Researcher: The target is tRNA 2-thiouridine synthesizing protein A from an unclassified Promicromonospora, and the binder is a nanobody, each numbered sequentially along its chain.

Target: MSDTLVDARGLRCPLPVIRLATAAKGLPAGAELTVLSTDPAAKLDVPAWCRMRGHEHVGTREHHAEAGDGAWEGRDGWAVTVRLN

Starting design: QVQLVETGGGLVQAGGSLRLSCVASGGFDSIDKIGWFRQAPGKERDFVAGIDLRSDKTYYQDSVKGRFTISRDNAKNTVYLQMNSLKPEDTAVYYCKARSPDPIYPWVSSWVWGRGTLVTVSS

The two are predicted to dock like this:
């Protein structure tokens, strides 16, 4: 199982949604993306973007950087998953 | 699309050894990181070891350092986890996970999990 991951940790509103929108270009309907953010506004802004674009907000969870994997995990934050329509 | 298959799991007595294999197909050249994770019953999936395929740098969870070794064989598109001095707390389903970065946007990547292989360490 594969997912597209959009890393926006360390960025403030509106940059996480901008990165999400950029990554979503060229992906087909049904594609899932997860955006990682440290700015808690993304928990509201991403679902709002989904409503504006007609996409689905699949879910929001806390993201805990996996221990010992600093090369790809970075830092804790929020993970917001969407599905494109 | 990259696909990962883990093999090598089984039942072993404490103090024993196992070698896990993660075979990648469908795009091995696009992968820049492969790691091993494990999930014990009732627990979250936890990082065990990882390798950066471009630099050969390796990473280990503290509890396995000195006992486990991650390595690779590029000719076989395979990453190995050699597990020595096994303990009952190492009992888990072991998964490999691969990352393929987007060629244009470095903050975009795709991640793939294997199906897992069960390791049971008896006391």

How does it sit?

Modeller: The binder's CDR3 runs along a target strand, with W107, S109 and W111 making backbone hydrogen bonds to target D7, L5 and D3. Binder Y105 and W107 also reach a helix around target T22. Binder K33, F37, F47 and Y59 meet the target between E66 and W72. All structures and binding effects here are computed, and none has been tested experimentally.

Researcher: The first step combines Y105H, S109Y, S110I and W111Q in CDR3. How does that compare with the start?

Modeller: It probably outperforms it and becomes the reference, our best design so far. Binder Y109 adds side-chain contact with target L5, while Q111 gives up target W72 but gains a hydrogen bond to D3. Binder H105 still meets target T22, I110 only grazes the strand, and Y59 loses target A71. This step alone cannot apportion the credit.

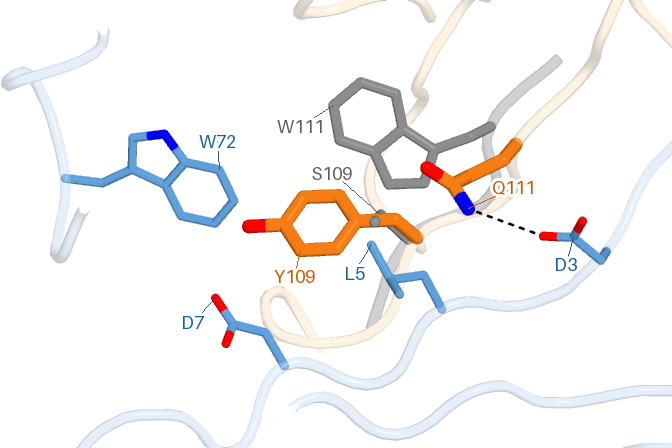
W111Q and S109Y near target D3, L5, D7 and W72, with old side chains gray, new ones orange and target residues blue. In every panel, a dashed line is a polar contact in that particular model; the text follows the consensus of the predictions, so the two can differ.

Researcher: Do K33L in CDR1 and W107D in CDR3 raise binding?

Modeller: They are predicted to lower it sharply, leaving no reliable pose. Binder K33 had a salt bridge to target D69, which leucine cannot make. W107 lay against target V6, R19 and T22, a surface that small, charged aspartate would cover poorly. Either loss could be responsible.

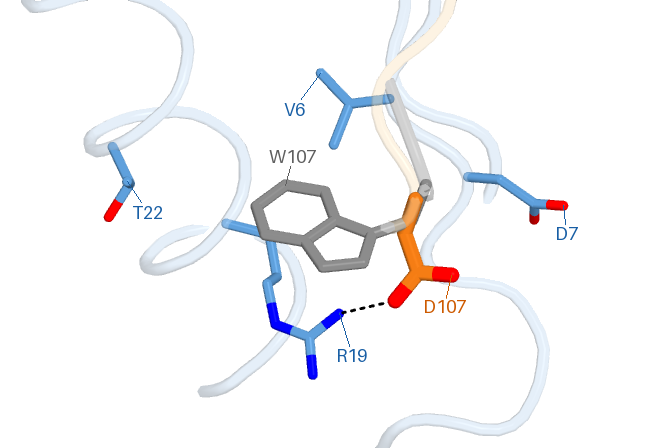
W107D with target V6, D7, R19 and T22.

Researcher: Do Y59N in CDR2 and R99W in CDR3 make it a weaker binder?

Modeller: Not weaker, just about equivalent in the prediction, so the reference stays. The pose shifts, and binder N59 loses the tyrosine's contact with target A67, G68 and D69. W99 settles against target G70 and W72, where arginine had no lasting contact. The loss and gain may cancel.

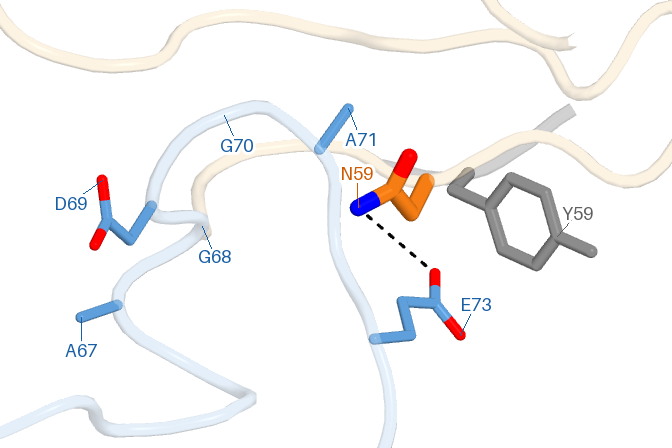
Y59N beside target A67, G68, D69, G70, A71 and E73.

Researcher: Is the V108Y version, changed in CDR3, a better binder?

Modeller: No, it is predicted to be far poorer, with no dependable placement. Binder V108 rests against A23 on the target helix. A tyrosine ring probably cannot fit there while its neighbours stay paired with the strand.

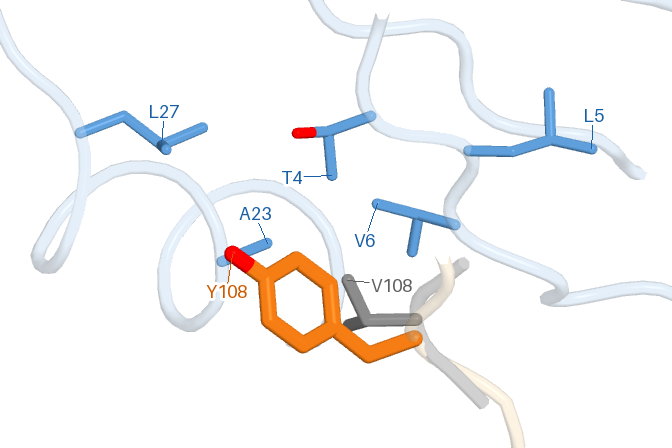
V108Y among target T4, L5, V6, A23 and L27.

Researcher: Evaluate Q111W, which restores the original CDR3 residue.

Modeller: It probably underperforms the reference. Tryptophan keeps the backbone bond and adds contact with target W72 and E73, but loses glutamine's extra hydrogen bond to target D3. That polar partnership seems to be worth more than the added surface.

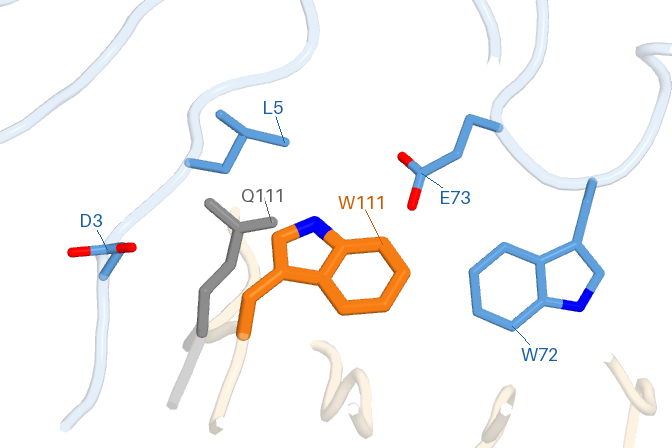
Q111W with target D3, L5, W72 and E73.

Researcher: Say whether Y109R, in the same CDR3 stretch, raises binding.

Modeller: It doesn't; predicted binding falls. Arginine forms a salt bridge with target D7, but gives up the ring's contact with L5 and brings its positive charge near target R9. Those costs may outweigh the new pairing.

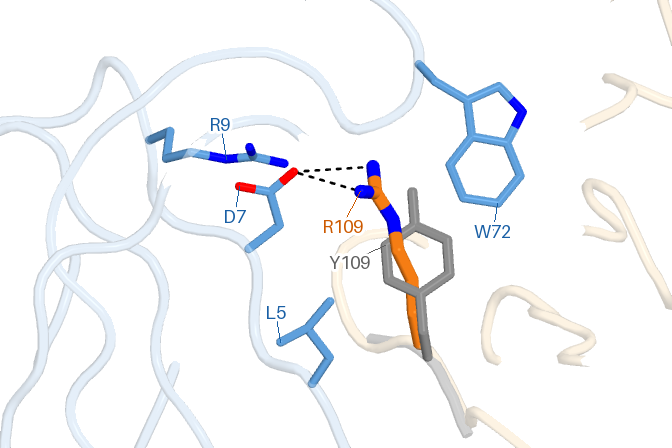
Y109R with target L5, D7, R9 and W72.

Researcher: Does R99E in CDR3 weaken the binder?

Modeller: Yes, it is predicted to be weaker. Binder R99 had no persistent contact, and glutamate only brushes target L5 and G70, so the contacts explain little. A negative charge may be unwelcome near this acidic part of the target.

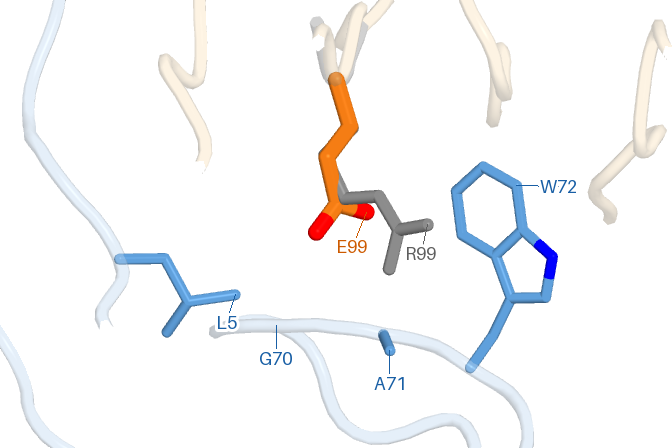
R99E near target L5, G70, A71 and W72.

Researcher: Is the version with K97R and R99F, both in CDR3, better?

Modeller: No, it is a poorer binder in the model. Neither original residue held the target steadily. Now binder F99 lies against target D69, G70 and W72, R97 skims the loop, and a shifted pose gives K33 and F37 new contacts. These gains don't explain the decline.

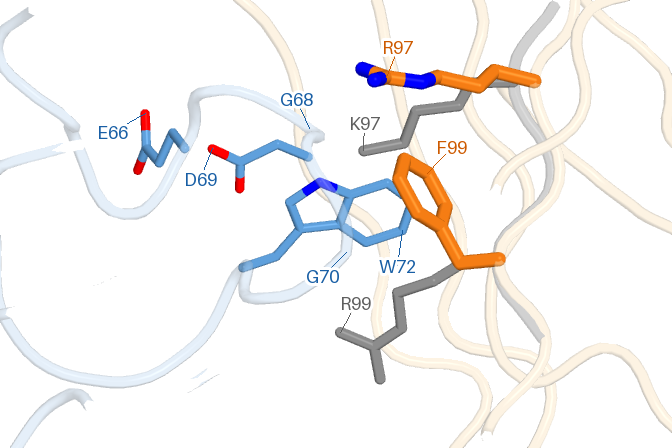
R99F and K97R with target E66, G68, D69, G70 and W72.

Researcher: How do W107A and V108L in CDR3 compare with the reference?

Modeller: They probably fall far below it, and no convincing pose emerges. Alanine removes the ring spanning target V6, R19 and T22, while leucine adds bulk beside target A23. One could leave a gap and the other cause crowding, but their effects aren't separated.

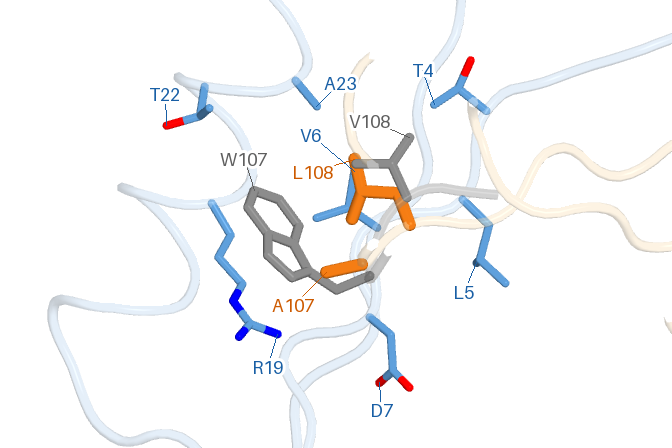
W107A and V108L laid onto the earlier design's pose, with target T4, L5, V6, D7, R19, T22 and A23.

Researcher: Does G50K in CDR2 raise binding?

Modeller: It does in the prediction, and it becomes the reference. Glycine offered the target nothing. Lysine lies along target E66 and G68, forming a salt bridge with E66 and a hydrogen bond to the A67 backbone. The pose shifts, and binder K33 leaves target W72 and bonds to the G68 backbone. A long, positive side chain appears well suited to this acidic loop.

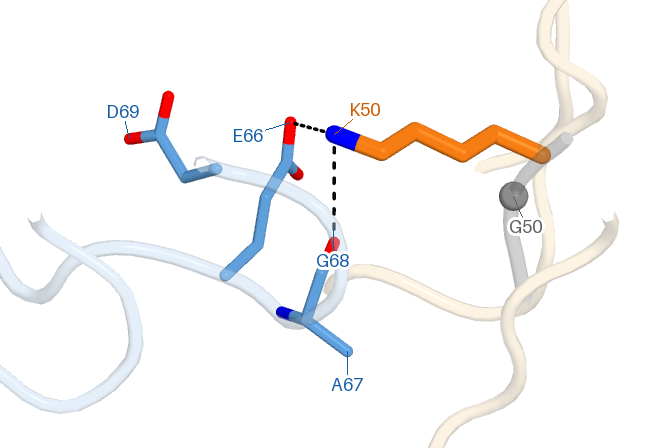
G50K with target E66, A67, G68 and D69.

Researcher: Do D56G in CDR2 and P103E, W107Y and Q111W in CDR3 make it weaker?

Modeller: Yes, much weaker by prediction, with no trustworthy pose. Binder D56 and P103 had no stable target contacts, though replacing them could alter loop shape. Tyrosine may cover target V6, R19 and T22 less fully, and W111 lacks the amide that suits target D3. No single substitution can be blamed.

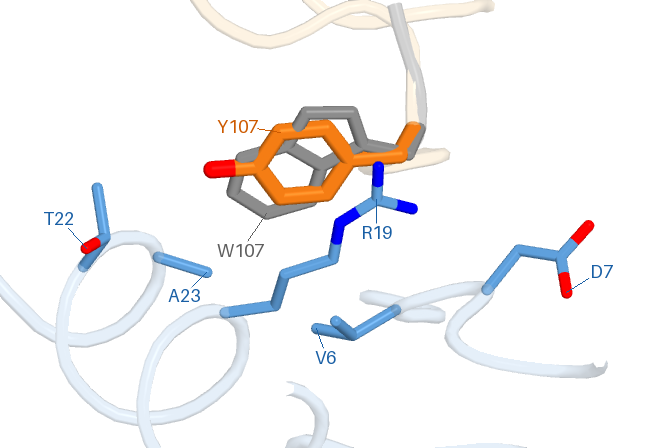
W107Y with target V6, D7, R19, T22 and A23.

Researcher: Is it a better binder with Y109S and Q111W in CDR3?

Modeller: No, it is expected to be far poorer. The backbone bonds survive, but serine loses the ring's contact with target L5, and tryptophan loses the extra bond to D3. Binder F47 and K50 also lose some loop contact, although K97 gains a salt bridge to target E66. Backbone pairing alone seems insufficient.

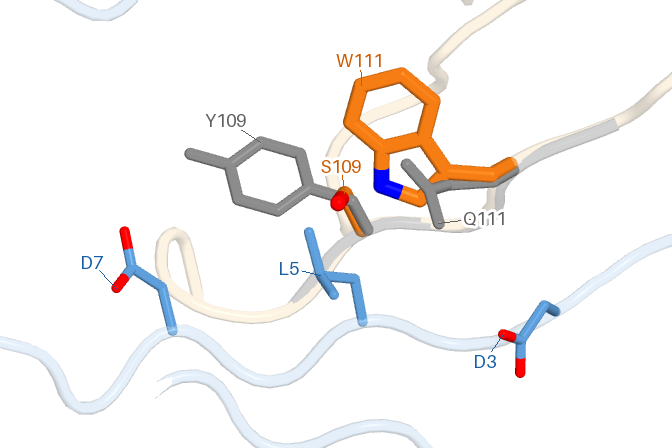
Q111W and Y109S along target D3, L5 and D7.

Researcher: Evaluate V108L with Q111Y, again in CDR3.

Modeller: The pair probably underperforms the reference by a wide margin, and its placement is uncertain. Binder V108 sat lightly against target T4, L5 and A23, where leucine may be too large. Tyrosine replaces the amide that bonded to target D3. Both could contribute.

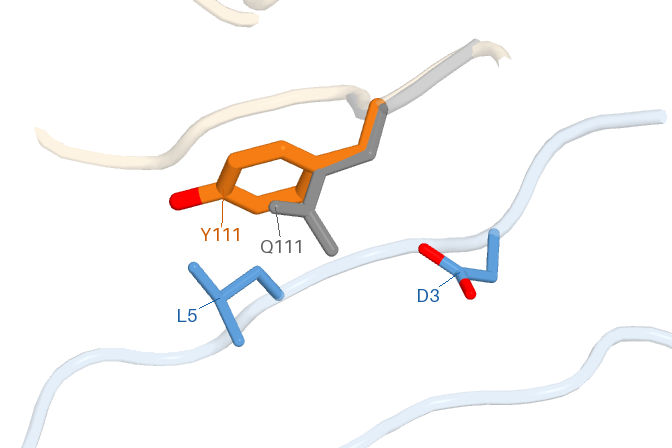
Q111Y laid onto the earlier design's pose, with target D3 and L5.

Researcher: Do K50G in CDR2 and Y109S, I110T and Q111W in CDR3 raise binding?

Modeller: They don't; the model has them lowering it. Binder G50 loses the salt bridge to target E66, S109 loses side-chain contact with target L5, and W111 loses the extra bond to target D3. T110, like isoleucine, only grazes the strand. The pose shifts, bringing binder K33 and W111 against target W72, which apparently doesn't compensate.

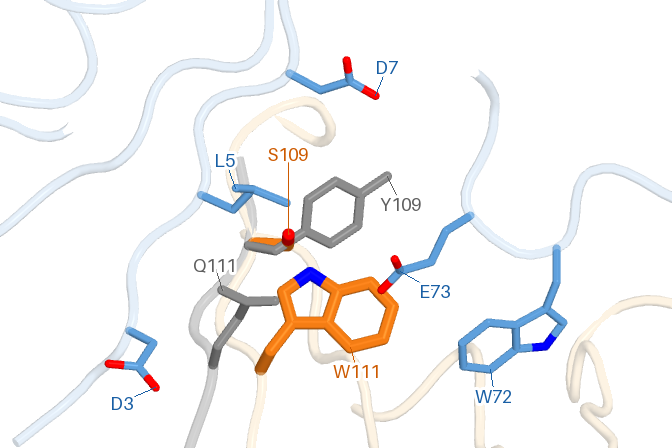
Q111W and Y109S with target D3, L5, D7, W72 and E73.

Researcher: Do Y59F in CDR2 and Q111N in CDR3 weaken it?

Modeller: Not weaker; it is predicted to be stronger, and becomes the reference. Binder F59 keeps contact with target A67 and G68, suggesting the hydroxyl is dispensable. The shorter N111 leaves target L5 but keeps its hydrogen bonding to D3, and binder W113 now bonds to D3 too. That may help, though neither substitution is tested alone.

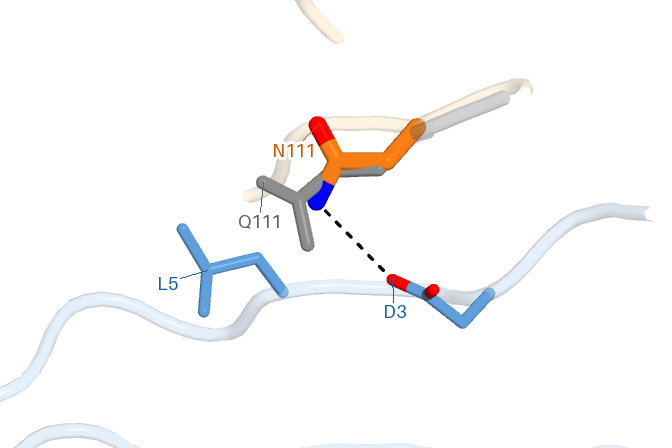
Q111N with target D3 and L5.

Researcher: Is the Y109L version, changed in CDR3, better?

Modeller: No, it is predicted to bind less well. Leucine keeps both the backbone bond and side-chain contact with target L5, so the contacts don't explain the drop. A broad, flat ring may simply cover the strand better.

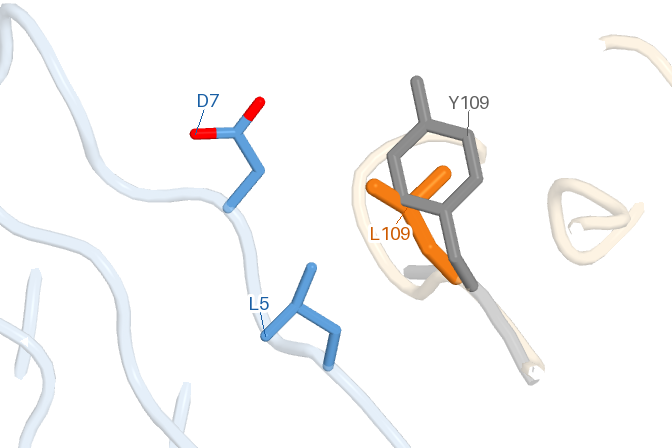
Y109L with target L5 and D7.

Researcher: How do K97L and N111Q in CDR3 compare with the reference?

Modeller: They probably underperform it. Binder Q111 keeps its bonding to target D3 and regains L5, while position 97 has no regular contact either way. The pose shifts, and binder K33 and K50 lose bonds to the target loop's backbone, although R99 gains a salt bridge to target E73. The looser hold on the loop may be the cause.

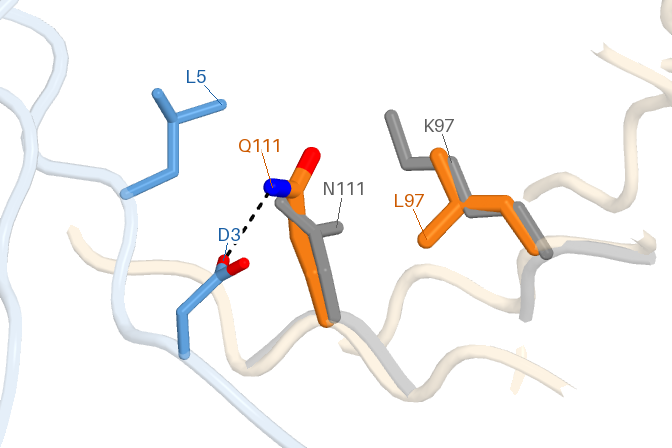
N111Q and K97L, shown with target D3 and L5.

Researcher: Say whether K50T in CDR2 and W107Q in CDR3 raise binding.

Modeller: They don't; predicted binding drops steeply. Threonine loses lysine's salt bridge and hydrogen bonds to the target loop. Glutamine keeps the backbone bond to target D7 but loses contact with V6, R19 and T22. The pose shifts, and binder H105 leaves target T22, so the hold on both loop and helix appears to suffer.

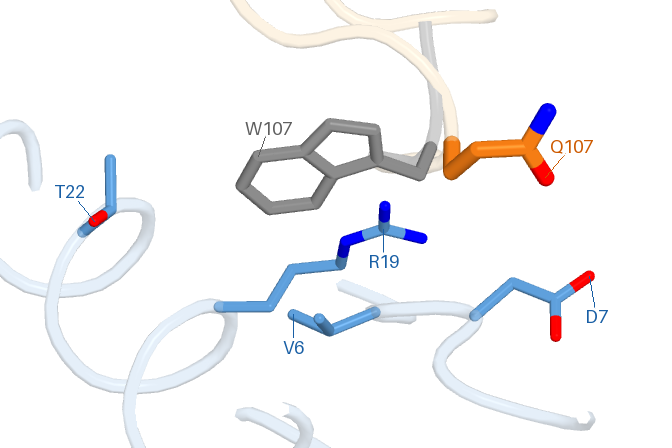
W107Q with target V6, D7, R19 and T22.

Researcher: Which design is best overall?

Modeller: The one carrying G50K, Y59F, Y105H, S109Y, S110I and W111N. It is predicted to bind far better than the start, with a confidently modelled interface.

Final design: QVQLVETGGGLVQAGGSLRLSCVASGGFDSIDKIGWFRQAPGKERDFVAKIDLRSDKTFYQDSVKGRFTISRDNAKNTVYLQMNSLKPEDTAVYYCKARSPDPIHPWVYINVWGRGTLVTVSS

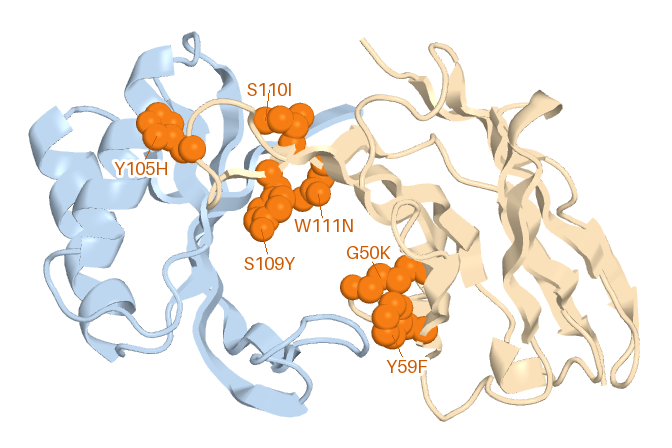
The whole final complex, with the target pale blue, the binder pale orange and side chains that differ from the start as orange spheres.

Researcher: What does this target want from a binder?

Modeller: The predictions favor backbone pairing with the target's opening strand through binder positions 107, 109, 111 and 113. They favor tryptophan at 107 to span target V6, R19 and T22, compact valine at 108, tyrosine at 109 over target L5, and an amide at 111 for target D3, with asparagine in the best design. At the acidic loop, they favor lysine at binder 50 for target E66, accompanied by K33 and an aromatic ring at 59.

They argue against bulk at binder 108, large aromatics at 111, arginine or leucine at 109, and glutamate at 99. Every design replacing W107 is predicted to be far worse, though each carries other substitutions too. Extra contact with target W72 brings no predicted gain in these steps.